A binder for this site on Tpau_2998, a protein from Tsukamurella, has to solve two chemical problems at once. The target's strands offer small and hydrophobic side chains that call for close packing, while charged residues among and around them need polar partners or access to water.

The target sequence is: MQPVESSAIEAAGYDPAEQILALRFTGGATYLYYEVPPEVFDDLLAAESTGRFVNGIVKPRFRAVAL

The starting binder, a 121-residue nanobody, is: QVQLQESGGGLVQPGGSLRLSCAASGRTRNIAAMSWFRQAPGKEREFVAVALRNNRVIFYADSVQGRFTVSRDDAKNTVYLQMNSLKPEDTAVYYCAILIRLSPGNYELYWGQGTQVTVSS

In silico complex, binder last:
Amino acid sequence: MQPVESSAIEAAGYDPAEQILALRFTGGATYLYYEVPPEVFDDLLAAESTGRFVNGIVKPRFRAVAL
Amino acid sequence: QVQLQESGGGLVQPGGSLRLSCAASGRTRNIAAMSWFRQAPGKEREFVAVALRNNRVIFYADSVQGRFTVSRDDAKNTVYLQMNSLKPEDTAVYYCAILIRLSPGNYELYWGQGTQVTVSS
């Protein structure tokens, strides 16, 4: 679990074996995104705005389940 | 086909503890996530906790953070929920839910039947 500084994202985690990106959003919503390459997770951690990266890159590109 | 068997529910006094278990059987080859939800009377089902493979990533709902602990034993395809410092507000039917990868890019969420937890004096 890696906490991130973002108005929209409270926490992010990644399982490289299953390539699942787990995101917890402000307000408590949790999503698991499928087939996320490890370089996308690396880019998320390096992004200046985690929220902009998630909205601009992650959400449009990867399917997910809401928990 | 996937079958989920919850156990460990019951009646407990406020401040007490319970440990829930959920064992998955059948087509359980690739369990990506194991989770707990709960539904109190008159309320919508809500997320409680999730554990990814090998307990590598764990998230909790704010309402249970610090009191509940989720863990999974991947050798047994079983997820546990240790519930401490229980409050009447924790009274609910608790459901196990697991996310299985059926094929590349094709995931499905399977639900258990639920186990009742009642916290009352």
């Amino acid at each position: 679990m890696q906490p991130v500084e973002s108005s929209a994202i409270e926490a992010a985690g990644y399982d490289p074996a299953e390539q699942i990106l787990a995101l917890r959003f402000t307000g408590g919503a949790t999503y698991l995104y499928y087939e996320v390459p490890p370089e996308v997770f690396d880019d998320l951690l390096a992004a200046e705005s985690t929220g902009r990266f998630v909205n601009g890159i992650v959400k449009p590109r990867f399917r997910a389940v809401a928990l | 086909q996937v079958q989920l068997q919850e156990s460990g529910g019951g009646l407990v006094q406020p401040g007490g503890s319970l440990r829930l278990s959920c064992a998955a059987s059948g087509r359980t080859r690739n369990i990506a996530a194991m989770s707990w939800f709960r539904q109190a009377p008159g309320k919508e089902r809500e997320f409680v906790a999730v554990a990814l493979r090998n307990n590598r990533v764990i998230f909790y709902a704010d309402s249970v953070q610090g009191r509940f602990t989720v863990s999974r034993d991947d050798a047994k395809n079983t997820v546990y929920l240790q519930m401490n410092s229980l409050k009447p507000e924790d009274t609910a039917v608790y459901y196990c839910a697991i996310l299985i990868r059926l094929s590349p890019g094709n995931y499905e969420l399977y639900w258990g039947q639920g186990t009742q937890v009642t916290v009352s004096s």

Numbering runs sequentially along each chain, not by an antibody scheme. Every structure and outcome here is a computed prediction, and none comes from a laboratory measurement.

At the start, the binder's framework residues Phe37 and Phe47 join Val50 around target Leu67. Of its three variable loops, CDR1 touches target Glu18, CDR2 lies across the strands, and CDR3 reaches target Glu18, Tyr34, Glu35, Arg63 and Val65. Each trial makes replacements in the running best, initially this design, and is compared with it.

## Trial 1: Positions 57, 58 and 107

How do V57A, I58L and Y107R change binding? They sharply erode predicted binding. Binder Val57 originally rests on target Gly13 and Tyr14, and binder Tyr107 on target Tyr34, while binder Ile58 has no lasting partner. The variant cannot be placed reliably, perhaps because it trims one packing group and swaps another for a charge.

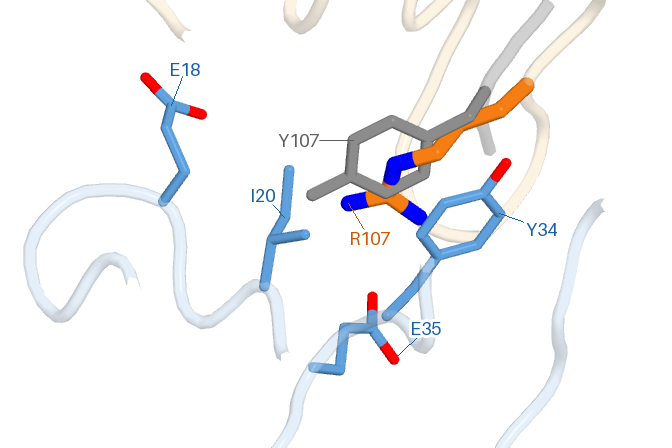
Y107R near target Tyr34 and Glu35, with the old side chain gray, the new one orange and target residues blue. Each close-up shows one of several predicted models, with close polar atoms joined by dashes; the text counts only contacts that most of the models share.

## Trial 2: Positions 32, 59 and 101

Do A32P, F59Y and R101N tighten or loosen the modelled complex? They loosen it greatly, leaving no dependable arrangement. Beforehand, binder Phe59 covers target Ala11, Ala12, Ala22, Leu23, Arg24 and Thr30, while binder Ala32 and Arg101 meet target Glu18. Tyrosine's hydroxyl may fit poorly, and neutral asparagine cannot reproduce arginine's salt bridge.

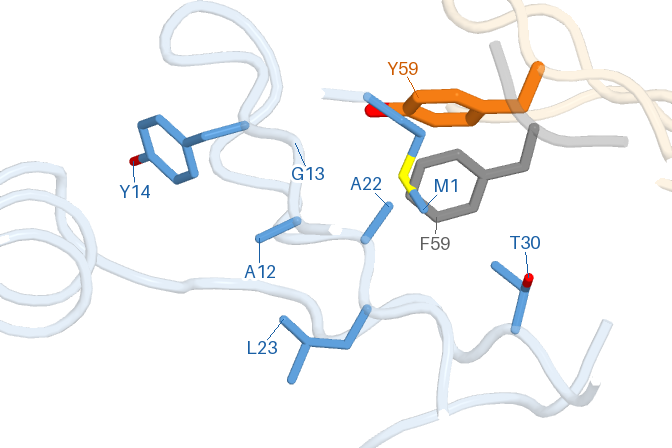
F59Y beside target Ala12, Ala22 and Thr30.

## Trial 3: Positions 33, 57 and 105

Are A33L, V57H and G105Q affinity-enhancing, reducing or neutral? Together they are predicted to be strongly affinity-reducing. Binder Ala33 starts out grazing target Leu32, and the backbone of binder Gly105 hydrogen-bonds to target Glu35 and Arg63. All three replacements add bulk, so crowding is plausible, though the new contacts are uncertain.

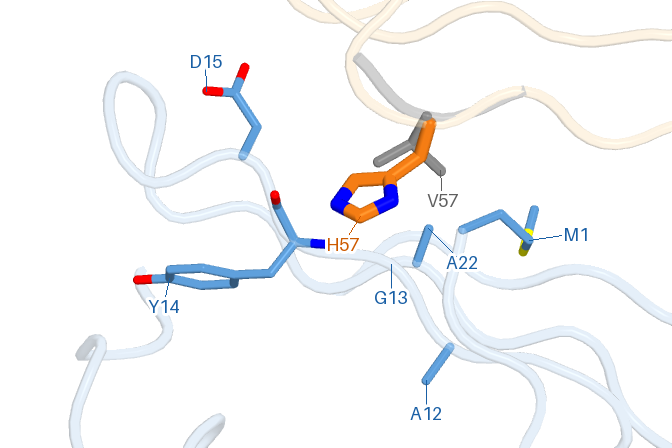
V57H, laid onto the earlier design's pose, near target Gly13 and Tyr14.

## Trial 4: Positions 57, 59 and 105

Does the binder attach better after V57A, F59W and G105F? No, it is predicted to attach far less well, and no convincing complex emerges. Tryptophan may overfill the space binder Phe59 occupies, and phenylalanine may disturb the hydrogen-bonding backbone at binder Gly105.

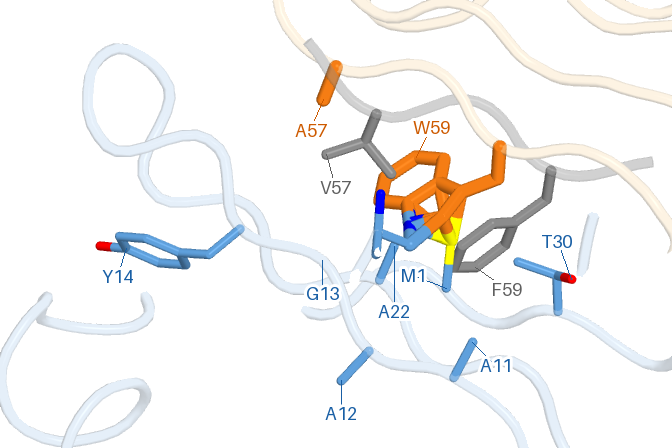
F59W and V57A near target Gly13, Tyr14 and Ala22.

## Trial 5: Positions 33, 99 and 101

Are A33I, L99W and R101F likely to hurt the interaction? Yes, the prediction is that they hurt it badly. Binder Leu99, which sits against target Val65, becomes much larger, and binder Arg101 loses the charge that pairs with target Glu18. Either could matter, but the variant's placement is too uncertain to tell.

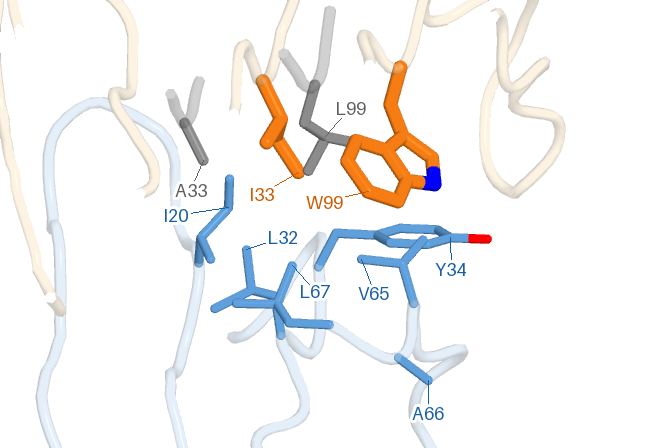
L99W and A33I near target Leu32, Tyr34 and Val65.

## Trial 6: Positions 57 and 104

How would V57T and P104S change engagement with the target? They greatly weaken modelled engagement, leaving the binder's position unresolved. Threonine is close to valine in shape, and binder Pro104 only brushes target Glu35, so the old contacts explain little. Losing proline's rigidity may unsettle CDR3.

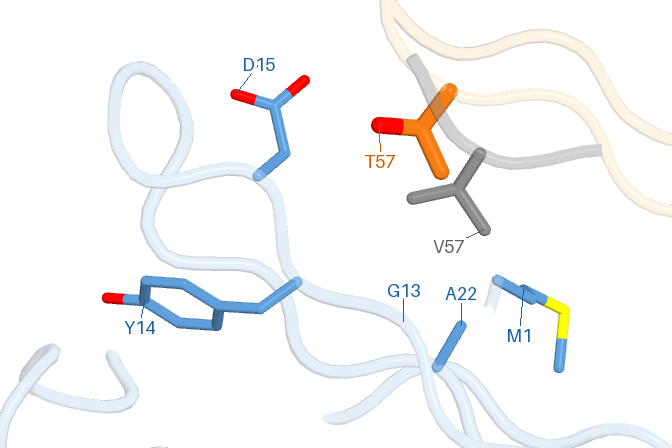
V57T near target Gly13, Tyr14 and Asp15.

## Trial 7: Positions 32, 59 and 101

What do A32I, F59I and R101H do to binding? They erode predicted binding severely. Binder Ile59 keeps target Ala22, Arg24 and Thr30 but gives up Ala11, Ala12 and Leu23. Binder Ile32 meets target Ile20 instead of Glu18, and binder His101 finds no stable partner.

Binder Leu52 gains packing with target Ile20, and binder Arg56 a salt bridge to target Asp15, but these apparently cannot compensate.

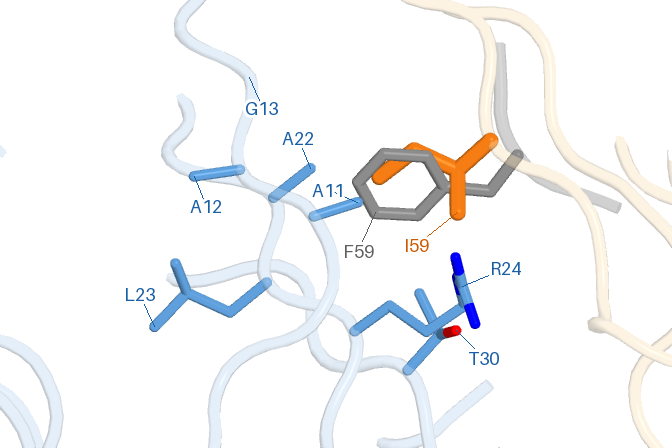
F59I beside target Ala22, Arg24 and Thr30.

## Trial 8: Positions 57, 58 and 59

In the model, do V57D, I58R and F59L tighten or loosen the complex? They loosen it drastically, and no trustworthy placement remains. Aspartate brings a charge where valine lay against target Gly13 and Tyr14, and leucine lacks phenylalanine's broad face. Both plausibly spoil the fit of CDR2.

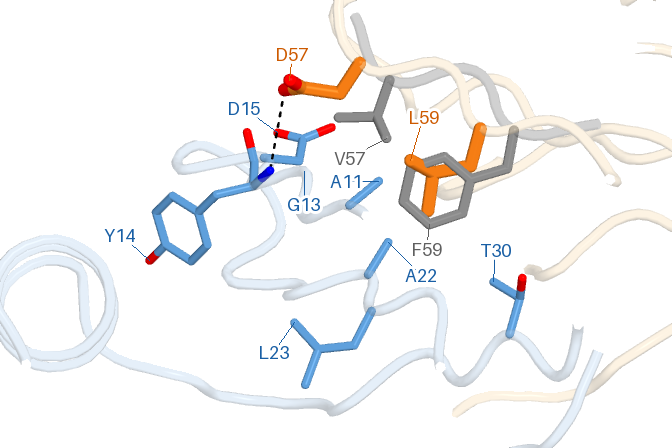
F59L and V57D near target Gly13, Tyr14 and Ala22.

## Trial 9: Positions 53 and 99

Do R53H and L99G count as affinity-enhancing, reducing or neutral? They are strongly affinity-reducing in the prediction, which yields no reliable contacts. Histidine, mostly uncharged, is probably a poor substitute in the salt bridge between binder Arg53 and target Glu18. Glycine also removes the side chain that met target Val65.

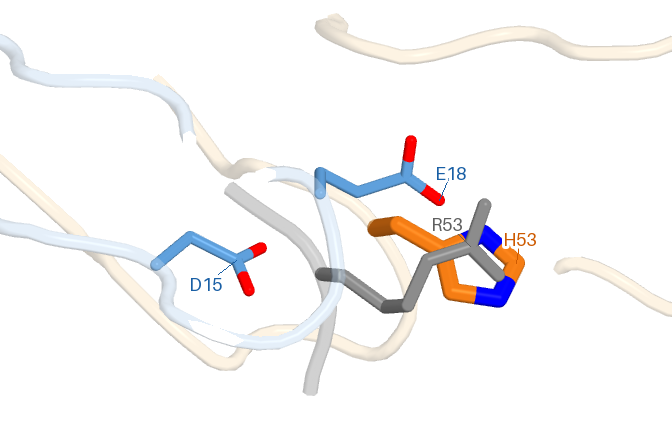
R53H near target Asp15 and Glu18.

## Trial 10: Positions 30 and 108

After N30G and E108R, does the binder attach better? Yes, it is predicted to attach better, and both replacements enter the running best. Neither original residue holds the target steadily. Afterwards, binder Gly30 merely grazes target Glu18, and binder Arg108 has no regular partner.

The gains appear elsewhere: binder Leu52 and Tyr107 reach target Ile20, and binder Arg56 forms a salt bridge with target Asp15. Glycine may let CDR1 settle differently, or added positive charge may suit the acidic surroundings, but the trial cannot separate these possibilities.

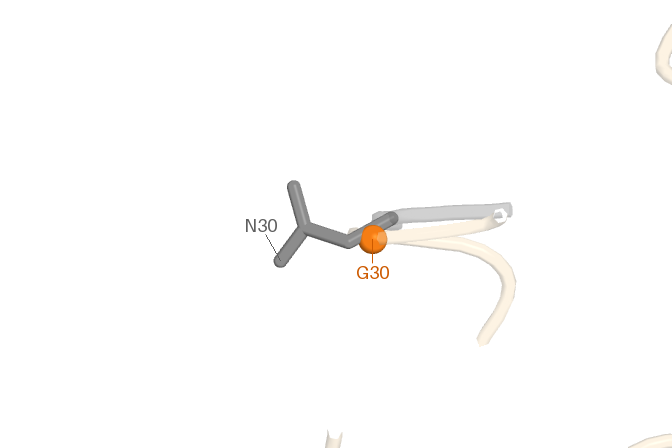
N30G, with no target residue close enough to be drawn.

## Trial 11: Positions 53, 99 and 101

Should we expect R53E, L99G and R101E to hurt the interaction? Yes, the predicted damage is large, with no credible complex left. Both binder arginines pair with target Glu18, so glutamates probably turn attraction into repulsion. Binder Leu99, now resting on target Tyr34 and Val65, loses its side chain too.

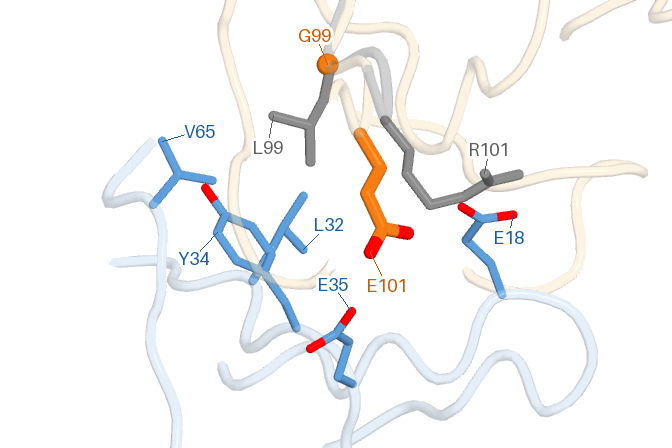
R101E and L99G, laid onto the earlier design's pose, near target Glu18, Tyr34 and Val65.

## Trial 12: Positions 56 and 57

What happens to engagement with R56P and V57T? It weakens in the model. Binder Pro56 drops the salt bridge to target Asp15, and binder Thr57 does not keep valine's packing. Binder Arg53 also loses its bridge to target Glu18, and binder Leu52 trades target Leu32 for Ala22. Binder Asn54 gains packing and a backbone hydrogen bond with target Asp15. Such widespread changes suggest that CDR2 rearranges, possibly around the proline.

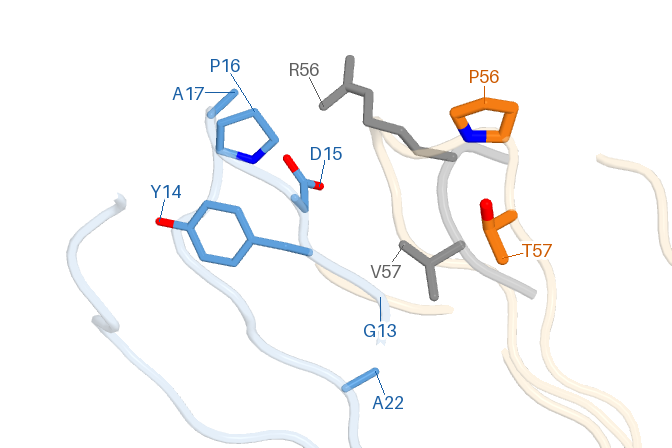
V57T and R56P near target Gly13, Tyr14 and Asp15.

## Trial 13: Positions 30 and 53

How does binding respond to G30T and R53Y? Predicted binding erodes. Binder Thr30 loses glycine's faint touch on target Glu18, and binder Tyr53 only skims target Asp15 where arginine had bridged to Glu18. The bridge from binder Arg56 to target Asp15 disappears too, making lost charge pairing a likely cause.

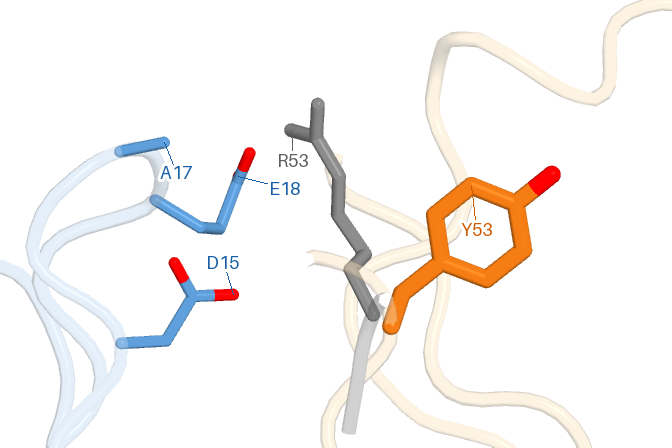
R53Y near target Asp15, Ala17 and Glu18.

## Trial 14: Positions 59, 105 and 109

Is the modelled complex tighter or looser with F59L, G105L and L109E? It is far looser, with no well-defined geometry. The replacements remove the ring of binder Phe59, add bulk at binder Gly105, and put a charge where binder Leu109 lightly meets hydrophobic target Val65. Any of these could contribute.

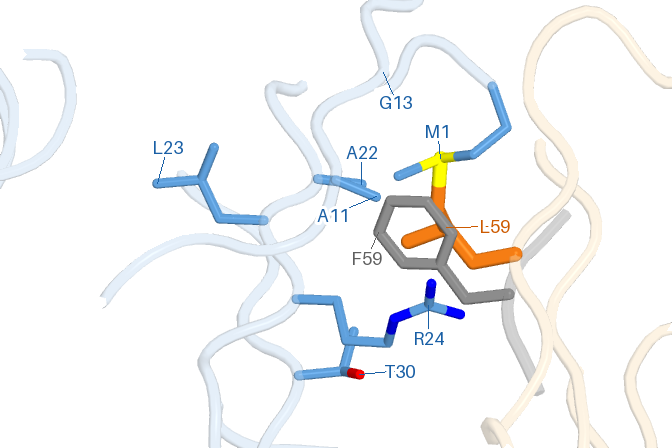
F59L near target Ala22, Arg24 and Thr30.

## Trial 15: Positions 53, 103 and 104

Do R53K, S103A and P104S enhance affinity, reduce it or leave it alone? They reduce predicted affinity greatly. Binder Lys53 keeps the salt bridge to target Glu18, while binder Ala103 and Ser104 make no persistent contact. Binder Gly105 loses its backbone hydrogen bond to target Glu35, although binder Asn106 gains a hydrogen bond to target Arg63. This hints at a reshaped CDR3, but as in trial 6, P104S is not tested alone.

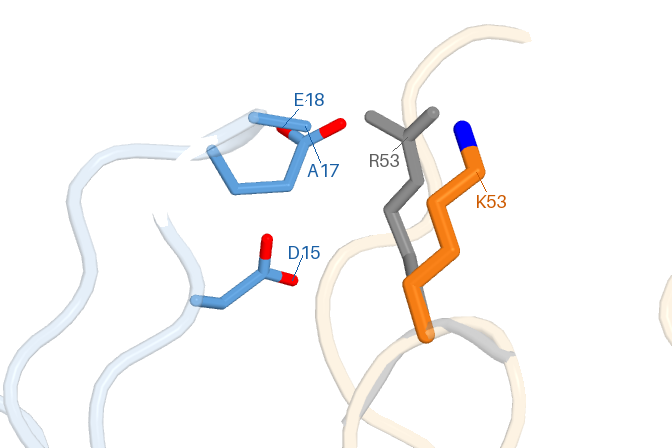
R53K near target Asp15 and Glu18.

## Trial 16: Positions 52, 107 and 109

Do L52M, Y107L and L109F help the binder attach? No, predicted attachment is much poorer. Binder Met52 retains target Ile20 and Leu32, while binder Leu107 keeps target Tyr34 but loses Ile20. Binder Phe109 presses against target Val65 and Leu67, and binder Arg101 gains a hydrogen bond to the backbone of target Glu18.

However, binder Leu99 leaves target Val65, and binder Arg56 loses its bridge to target Asp15. The new ring may displace useful packing, though the contacts do not clearly explain so large a drop.

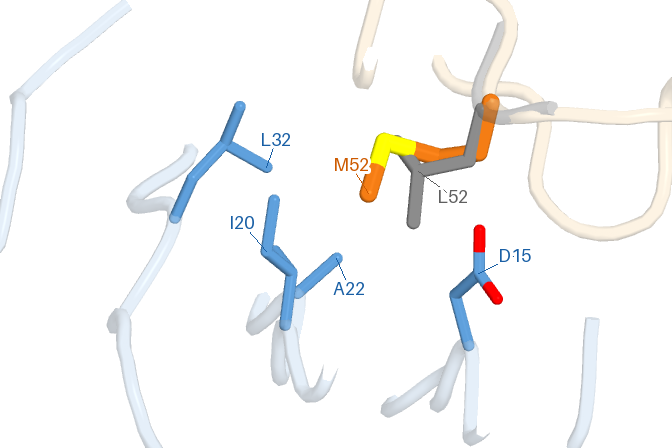
L52M beside target Ile20 and Leu32.

## Trial 17: Positions 32, 57 and 109

Are A32V, V57T and L109M likely to harm the interaction? No, they are predicted to help, and all three join the running best. Binder Val32 keeps target Glu18 and adds Ile20, while binder Met109 packs against target Val65, which leucine hardly reached. Binder Thr57 stays on target Gly13 and now hydrogen-bonds to the backbone of target Tyr14.

These gains seem to outweigh losing the contacts of binder Arg56 with target Asp15 and binder Tyr107 with target Ile20. V57T also appears in two poorer variants, so its value may depend on its companions.

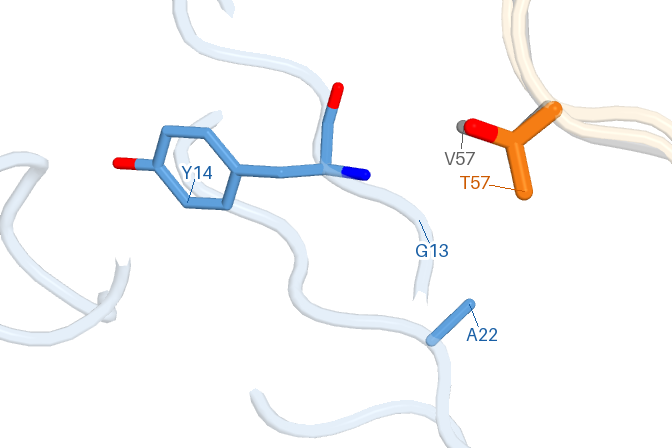
V57T beside target Gly13, Tyr14 and Ala22.

## Trial 18: Positions 50, 57 and 105

How do V50L, T57I and G105A alter engagement? They weaken predicted engagement severely, and the binder has no reliable placement. Isoleucine lacks threonine's hydroxyl for bonding to target Tyr14, leucine may crowd target Leu67, and alanine may restrict the binder backbone facing target Glu35 and Arg63.

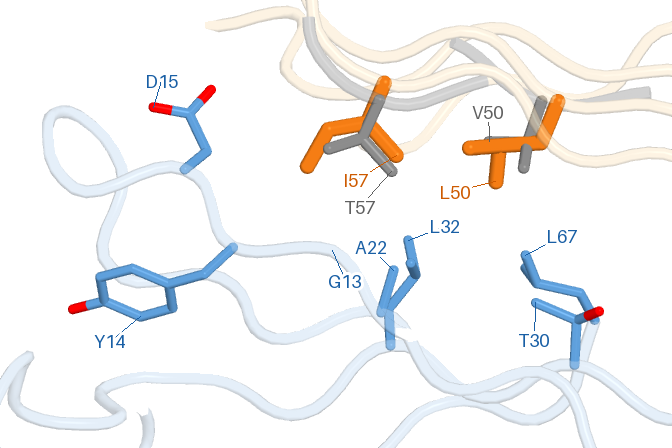
T57I and V50L near target Gly13, Tyr14 and Leu67.

## What the predictions favor

The best design overall comes from trial 17 and carries N30G, A32V, V57T, E108R and L109M. It is predicted to bind better than the start, with a confidently modelled interface.

Its sequence is: QVQLQESGGGLVQPGGSLRLSCAASGRTRGIVAMSWFRQAPGKEREFVAVALRNNRTIFYADSVQGRFTVSRDDAKNTVYLQMNSLKPEDTAVYYCAILIRLSPGNYRMYWGQGTQVTVSS

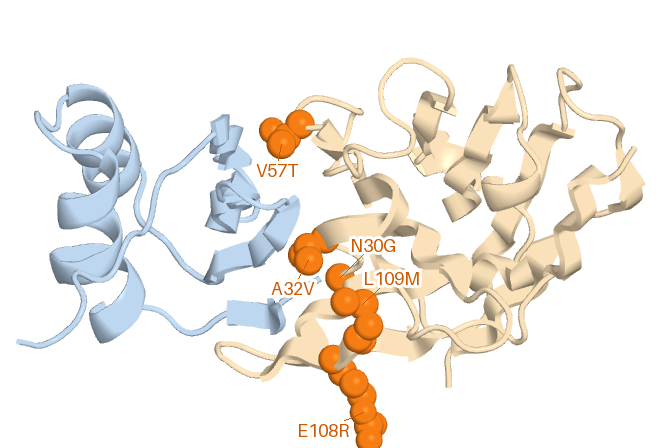
The whole final complex, with the target pale blue, the binder pale orange and side chains that differ from the start as orange spheres.

The predictions favor closely fitted packing. Binder Phe59 spreads a flat ring over the strands around target Ala22, and binder Phe37, Phe47 and Val50 gather around target Leu67. Moderately sized hydrophobic side chains suit binder positions 32 and 52, by target Ile20, and binder positions 99 and 109, by target Val65. Binder Tyr107 supplies an aromatic partner for target Tyr34.

They also favor specific polar partners: arginines at binder positions 53 and 101 for target Glu18, and glycine at 105 for backbone bonds to target Glu35 and Arg63. Binder Tyr60 and Asp62, never varied, hold target Arg24 through a backbone hydrogen bond and a salt bridge. A compact valine or threonine fits binder position 57.

Because replacements always come in groups, advice on any one position is an inference. Still, the predictions argue against removing either arginine partner of target Glu18, exchanging binder Phe59, Pro104 or Gly105, or drastically resizing binder Leu99. They favor keeping that core and adding modest reach around it.